Client: The target is a DNA-binding GntR family transcriptional regulator from Nocardiopsis.

Target sequence: MANTPEQPYLKVLNALRSAVDSGSLSPGDKYPSINELVKEHGVAPTTARRALTKLQEAGIAEPRHGIGWFVTVPPPPQATLEERVASLEVEVRELREQLDSRVS

Starting nanobody, numbered sequentially: QVQLQESGGGLVQAGGSLRLSCAASGSISSIARTDWDRQAPGKQRELVATIQSNGKAYYADSVKGRFTISRDNAKNTVYLQMNSLKPEDTAVYYCNALIRTRSGRYYYYWGQGTQVTVSS

Consultant: All structures here are computer models, and every effect on binding is predicted from them rather than measured.

Client: What does L98Y+Y106W do?

Consultant: It gives a large predicted loss. The binder's Leu98 and Tyr106, both in CDR3, rest on target Pro27, and Tyr106 also meets target Val73. The mutant has no reliable pose, perhaps because two enlarged side chains crowd the same proline.

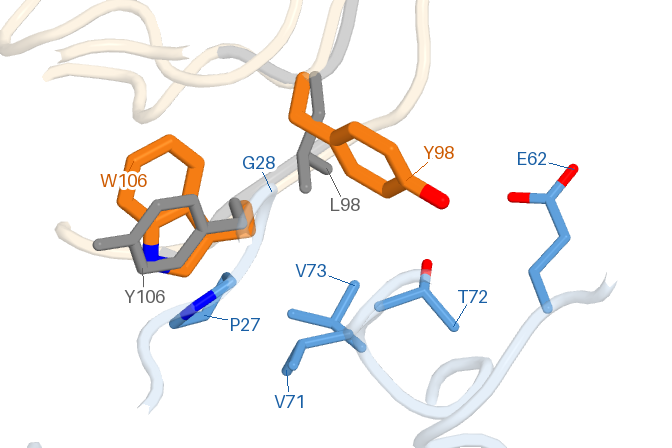
L98Y+Y106W overlaid on the baseline pose near target Pro27 and Val73, with old side chains gray, new ones orange and target residues blue. Dashes in these pictures mark polar contacts in a single prediction; the text follows the consensus of the predictions, so the two can differ.

Client: And R33L+T50W?

Consultant: The predicted effect is strongly negative. The binder's Arg33 in CDR1 forms a salt bridge with target Glu62 and, like Thr50 in CDR2, lies against target Phe70. Leucine gives up the charge and tryptophan needs far more room. Either could explain why no convincing complex forms.

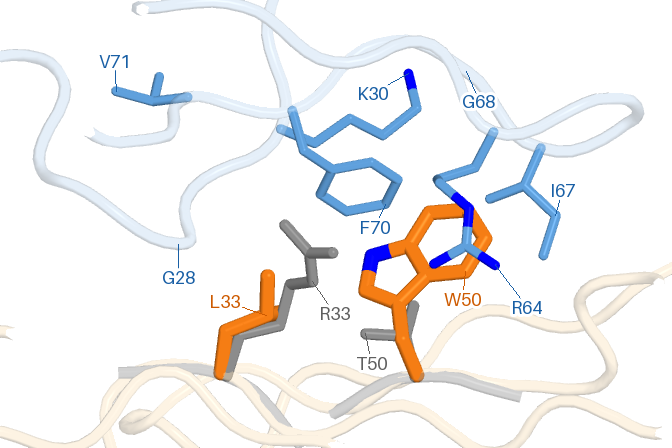
R33L+T50W overlaid on the baseline pose near target Gly28, Arg64 and Phe70.

Client: How about R33F+D35Y?

Consultant: That is predicted to be very harmful. In CDR1, Arg33 pairs with target Glu62 and Asp35 with target Arg64. Neutral rings cannot replace those salt bridges, which may be why the placement becomes uncertain.

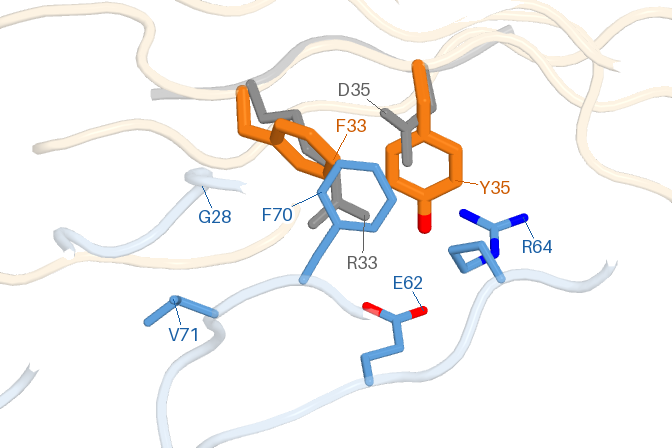
R33F+D35Y overlaid on the baseline pose near target Glu62 and Arg64.

Client: What happens with R102M+Y106D?

Consultant: A large predicted loss, with no dependable pose. In CDR3, Arg102 only grazes target Gln98, whereas Tyr106 covers target Pro27 and Val73. A small, charged aspartate suits that nonpolar patch poorly, so it is the likelier cause.

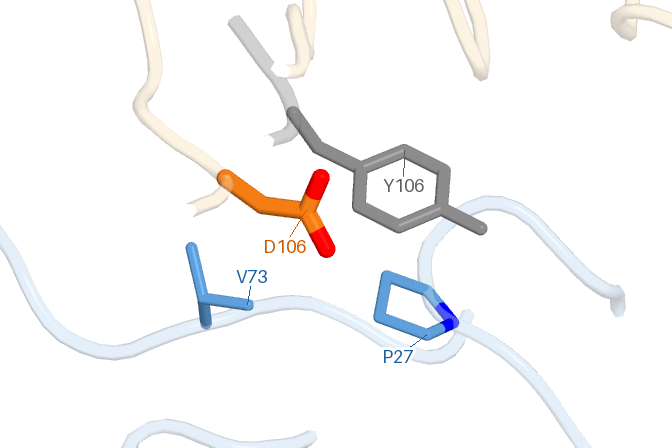
Y106D beside target Pro27 and Val73.

Client: And Y58D+S103E?

Consultant: The predicted effect is positive, and this becomes the baseline. Tyr58 in CDR2 lies against target Lys30 and Ile67. Aspartate keeps that packing and adds a salt bridge to the lysine, a plausible source of the gain. Position 103 in CDR3 has no stable contact before or after, though its contribution isn't tested separately.

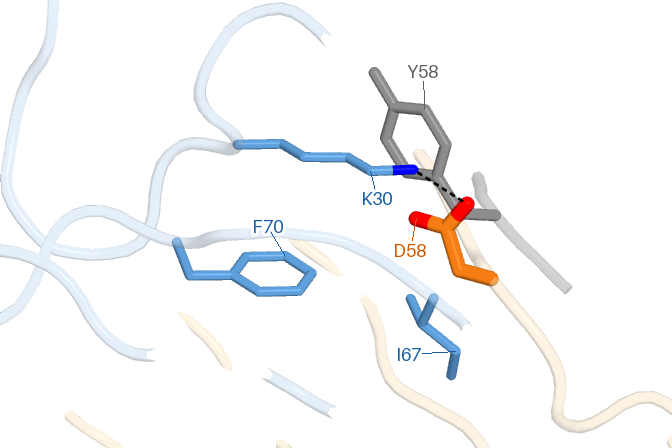
Y58D beside target Lys30, Ile67 and Phe70.

Client: What about D35F+D58G?

Consultant: A large predicted loss follows. The binder's Asp35 pairs with target Arg64, and Asp58 with target Lys30. Both acids disappear, and glycine leaves no side chain to meet target Ile67, which probably explains the lack of a settled pose.

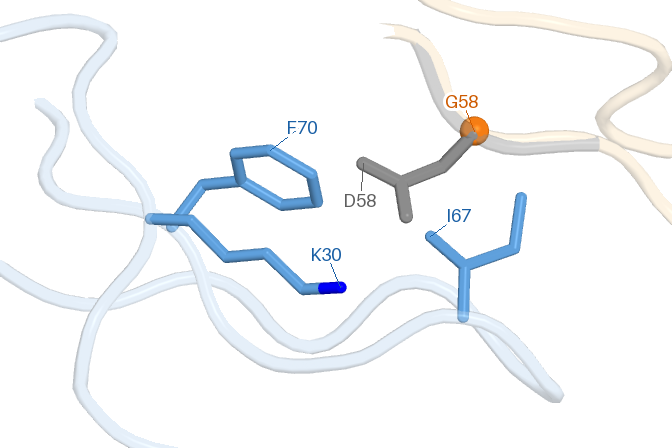
D58G overlaid on the baseline pose near target Lys30 and Ile67.

Client: How does R33K+Q52P fare?

Consultant: It is predicted to be very harmful. Lysine keeps the charge of the binder's Arg33 but has a shorter reach toward target Glu62. Gln52 in CDR2 touches target Asp29 and Phe70 and hydrogen-bonds to the backbone of target Lys30. Proline cannot supply that bond and may distort the loop. No trustworthy pose emerges.

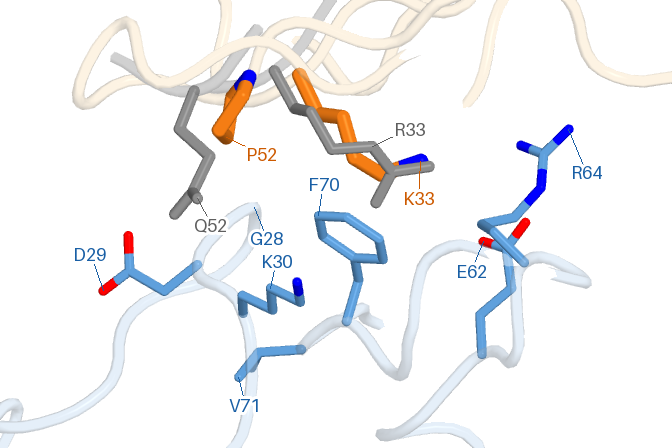
R33K+Q52P beside target Asp29, Lys30, Glu62 and Phe70.

Client: And Q52P+Y107F?

Consultant: The predicted effect is strongly negative, again without a clear pose. Tyr107 in CDR3 has no steady contact in this baseline and loses only a hydroxyl. Suspicion therefore falls on Pro52, which forfeits the bond to target Lys30.

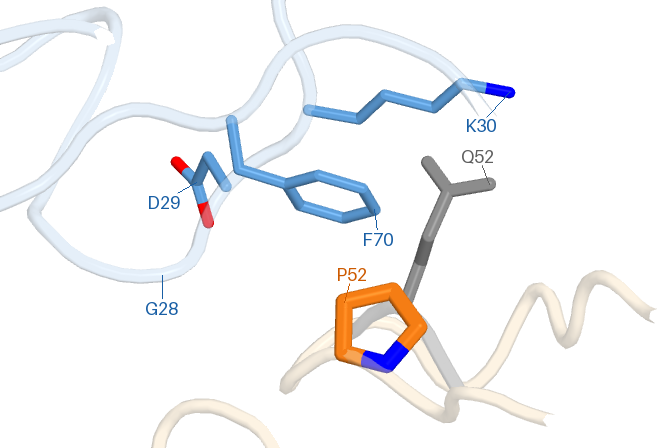
Q52P beside target Asp29, Lys30 and Phe70.

Client: What does Y106F+Y108V do?

Consultant: It brings a large predicted loss and no reliable placement. Phenylalanine could in principle still cover target Pro27 and Val73. Valine, however, cannot reproduce the hydrogen bonds from Tyr108 in CDR3 to target Glu62 and Thr72, making it the more obvious suspect.

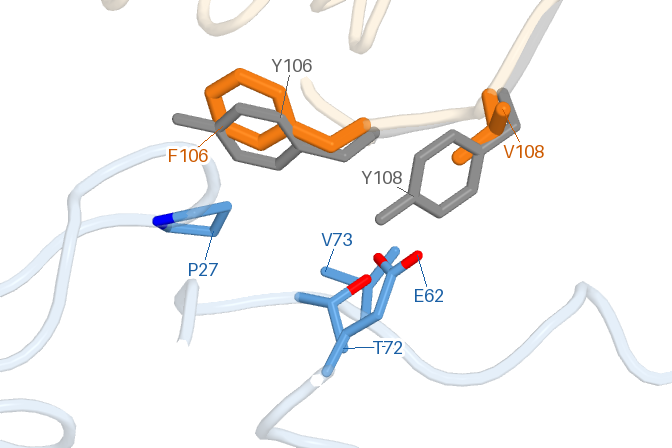
Y106F+Y108V overlaid on the baseline pose near target Pro27, Glu62, Thr72 and Val73.

Client: And R102A+R105Y?

Consultant: That is predicted to be helpful, and both swaps join the baseline. Neither CDR3 arginine holds a steady contact, nor does Ala102. Tyr105, though, packs against target Pro76 and Gln78 and hydrogen-bonds to the glutamine; flat rings often suit proline.

The pose also shifts. Target Arg93 gains a salt bridge with the binder's Asp37 and a hydrogen bond with Asn96, while coming close to the like-charged Arg33. The benefit may therefore extend beyond the new ring.

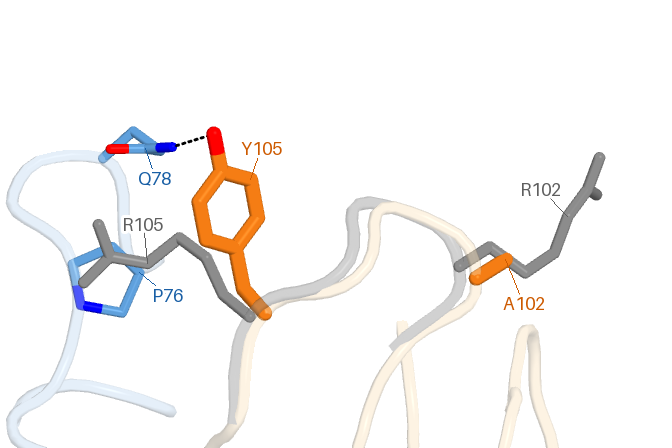
R102A+R105Y near target Pro76 and Gln78, with the previous binder overlaid on the new pose.

Client: What about Y59R+N96L?

Consultant: A predicted gain, so this is the new baseline. In CDR3, Leu96 trades asparagine's hydrogen bond with target Arg93 for packing on target Val90, a good nonpolar match. In CDR2, Tyr59 only brushes target Ile67, and Arg59 has no stable partner.

The binder moves again. Its Arg33 leaves target Glu62 and Phe70 to pair with Glu94, and its Asp35 loses target Arg64. Framework Gln44 and Leu47 settle against target Arg96 and Arg93, respectively. This closer fit to the target's last helix may account for the gain.

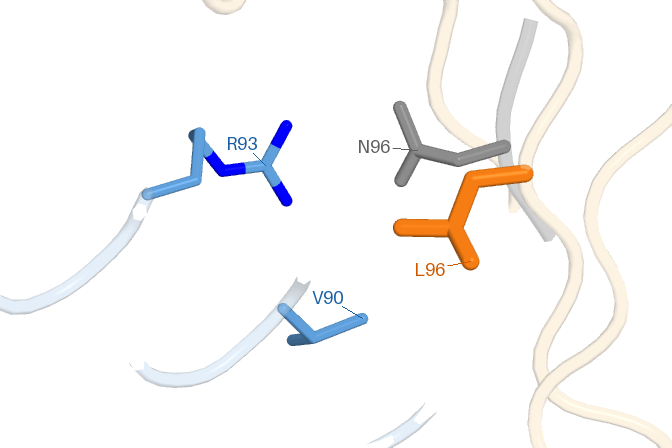
N96L beside target Val90 and Arg93.

Client: How about D35Q+L96I?

Consultant: The predicted effect is strongly negative. The binder's Asp35 now pairs with target Arg93 while Leu96 meets target Val90, and neither replacement keeps a steady contact. Glutamine lacks the charge, and isoleucine branches nearer the backbone, so shape may matter too. Binder Arg33 also loses target Glu94.

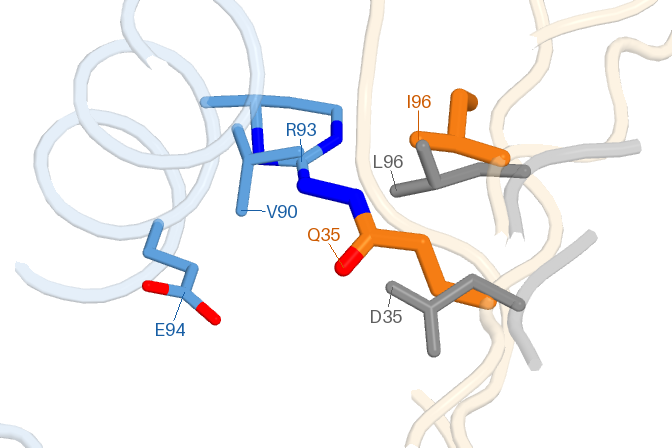
D35Q+L96I beside target Val90, Arg93 and Glu94.

Client: And Y106F+Y107H?

Consultant: A large predicted loss, in a different pose. The binder's Tyr107 now lies across target Pro76, Ala79 and Glu83 and hydrogen-bonds to the backbone of Gln78. The smaller histidine retains only Pro76. At binder position 106, phenylalanine keeps target Pro27 but exchanges Pro74 for Val73. The reduced coverage at 107 seems the likelier problem.

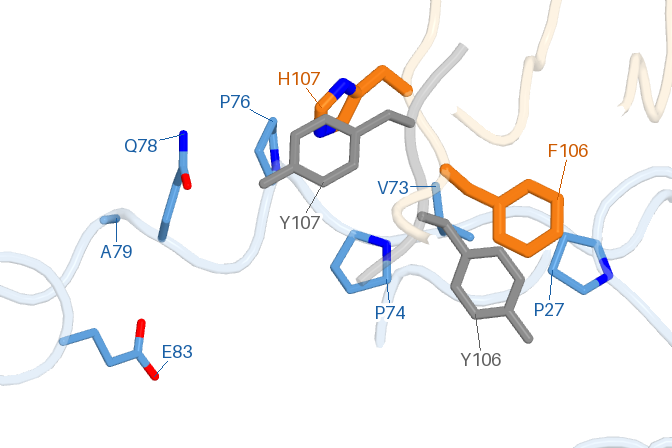
Y106F+Y107H beside target Pro27, Pro74, Pro76, Gln78 and Glu83.

Client: What happens with Y105F+Y107L?

Consultant: It is predicted to be harmful. The binder's Phe105 keeps tyrosine's contact with target Pro77 and adds Pro76. Leu107 still meets target Pro76 and Glu83, but loses Ala79 and the bond to Gln78. Nearby, binder Tyr106 leaves target Pro74 and Tyr109 loses its hydrogen bond to target Glu83, suggesting that these tyrosines support one another.

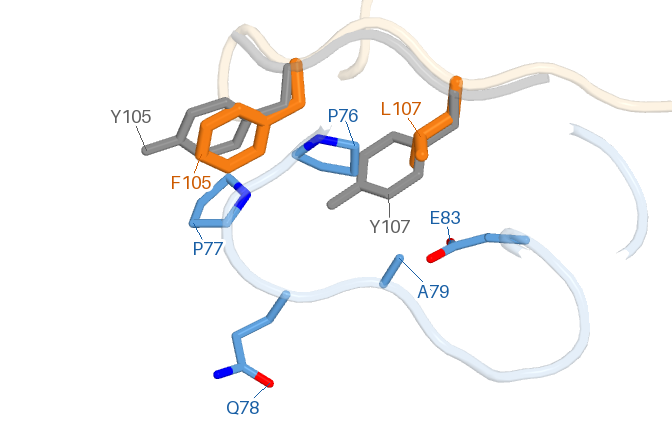
Y105F+Y107L beside target Pro76, Pro77, Gln78, Ala79 and Glu83.

Client: And A32V+Y105T?

Consultant: That gives a large predicted loss, which the local contacts don't explain well. Ala32 in CDR1 merely grazes target Pro27, valine has no steady contact, and Thr105 touches both target Pro76 and Pro77. The cost may lie elsewhere: binder Arg33 loses target Glu94, Gln52 loses its bond to target Lys30, and Leu47 leaves target Glu97 for Arg64 and Ile67.

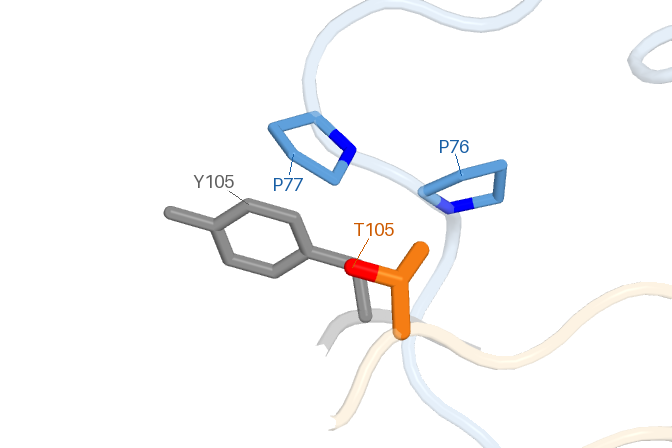
Y105T beside target Pro76 and Pro77.

Client: What about L96N+Y105R?

Consultant: Restoring those starting residues is predicted to be very harmful. Asn96 loses leucine's hold on target Val90, and Arg105 only skims target Pro76 instead of packing on Pro77. The binder's Arg33 and Asp35 slide from target Glu94 and Arg93 back to Glu62 and Arg64. Leu96 and Tyr105 together thus appear to support the newer pose.

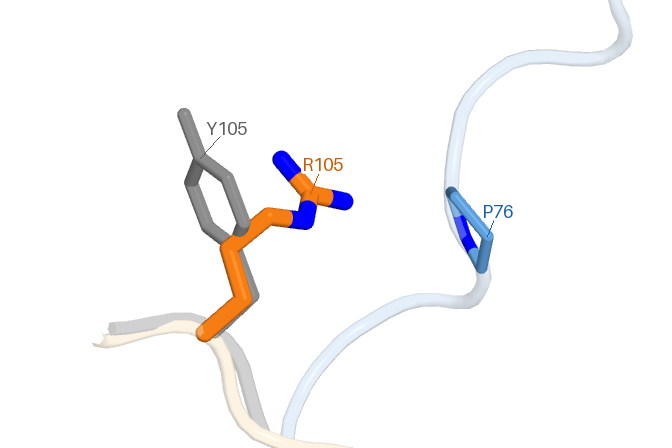
Y105R near target Pro76, with the baseline binder overlaid on the new pose.

Client: How does S53D+Y106N fare?

Consultant: The predicted effect is strongly negative, and no clear pose results. Ser53 in CDR2 hydrogen-bonds to target Asp29, which would probably repel another aspartate. Asparagine also removes the binder ring that covers target Pro27 and Pro74.

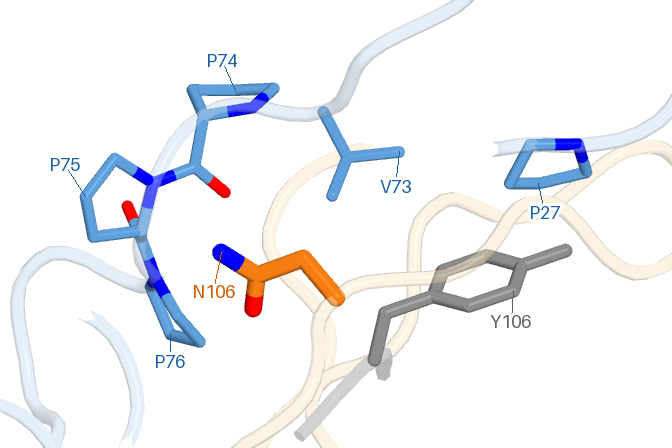
Y106N beside target Pro27 and Pro74.

Client: And R33Y+Q52S?

Consultant: A large predicted loss, with the placement unresolved. Tyrosine would spare the binder's Arg33 its close approach to target Arg64 and Arg93, but sacrifices the salt bridge with Glu94. Serine is probably too short to replace Gln52 against target Asp29 and Lys30.

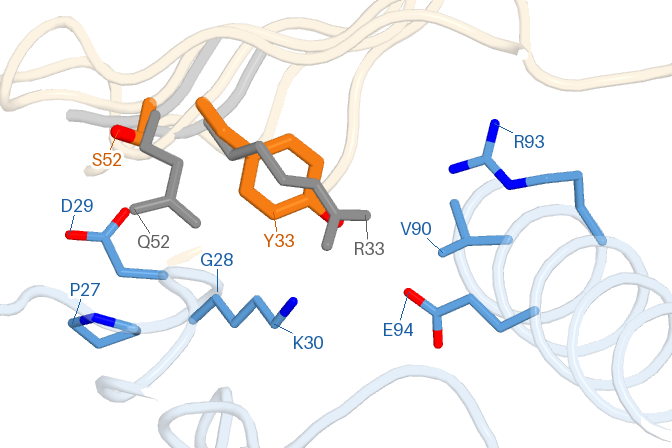
R33Y+Q52S overlaid on the baseline pose near target Asp29, Lys30, Arg93 and Glu94.

Client: What does S53R+Y106H do?

Consultant: It is predicted to be very harmful. The binder's Arg53 makes a salt bridge with target Asp29, but this replaces serine's hydrogen bonds, and neighboring Gln52 loses both that aspartate and its bond to target Lys30. His106 keeps target Pro27 but not Pro74, and binder Leu47 leaves target Glu97. The new charge pair apparently cannot make up for these losses.

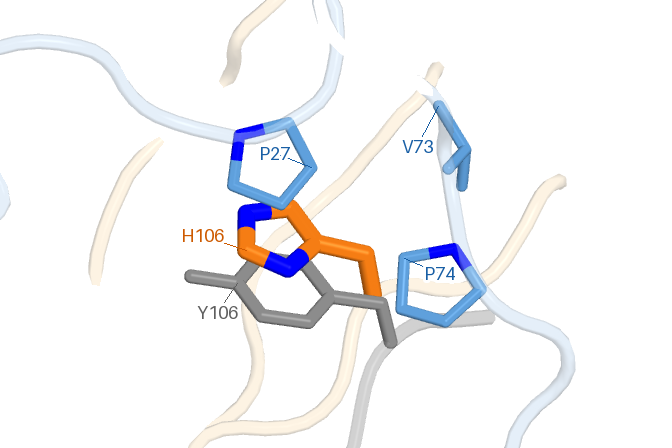
Y106H beside target Pro27, Val73 and Pro74.

Client: Which design comes out best, and what does this target want?

Consultant: The best carries Y58D+Y59R+N96L+R102A+S103E+R105Y. Its predicted gain over the start is large, and its modelled interface is moderately confident.

Final sequence: QVQLQESGGGLVQAGGSLRLSCAASGSISSIARTDWDRQAPGKQRELVATIQSNGKADRADSVKGRFTISRDNAKNTVYLQMNSLKPEDTAVYYCLALIRTAEGYYYYYWGQGTQVTVSS

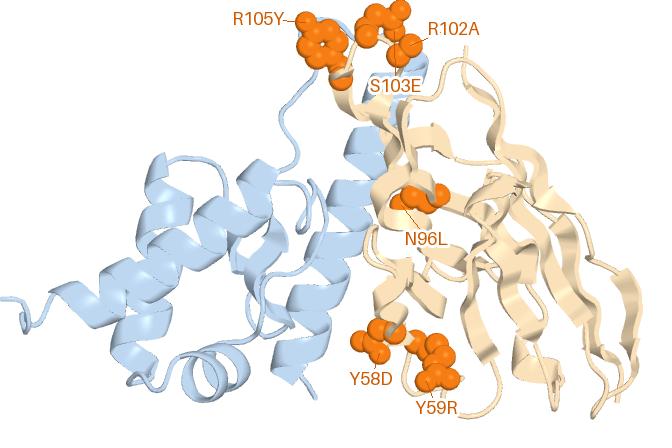
The final complex, with the target pale blue, the binder pale orange and side chains that differ from the start as orange spheres.

The predictions favor a binder spanning the target's last helix and two loop regions. On the helix, they favor acids at binder positions 35 and 37 for target Arg93, and arginines at 33 and 45 for target Glu94 and Glu89. The binder's Leu96, Tyr108 and Trp110 cover target Val90, while its Leu47 lies against target Arg93 and Glu97.

Along the target's proline-rich stretch, they favor tyrosines at binder positions 105 to 107, offering rings to Pro74, Pro76 and Pro77 and a hydrogen bond to the Gln78 backbone. Binder Tyr106 also reaches target Pro27. At target Asp29 and Lys30, they favor the binder's neutral, hydrogen-bonding Gln52 and Ser53. Binder Asp58 no longer has a steady contact in the final pose.

Since every swap comes paired with another, individual preferences remain inferences. Still, the predictions argue against removing the charges at binder positions 33 and 35, placing proline at 52 or a charge at 53, and replacing the tyrosines at 105 to 107. Even mild-looking swaps, such as leucine to isoleucine at 96, call for caution.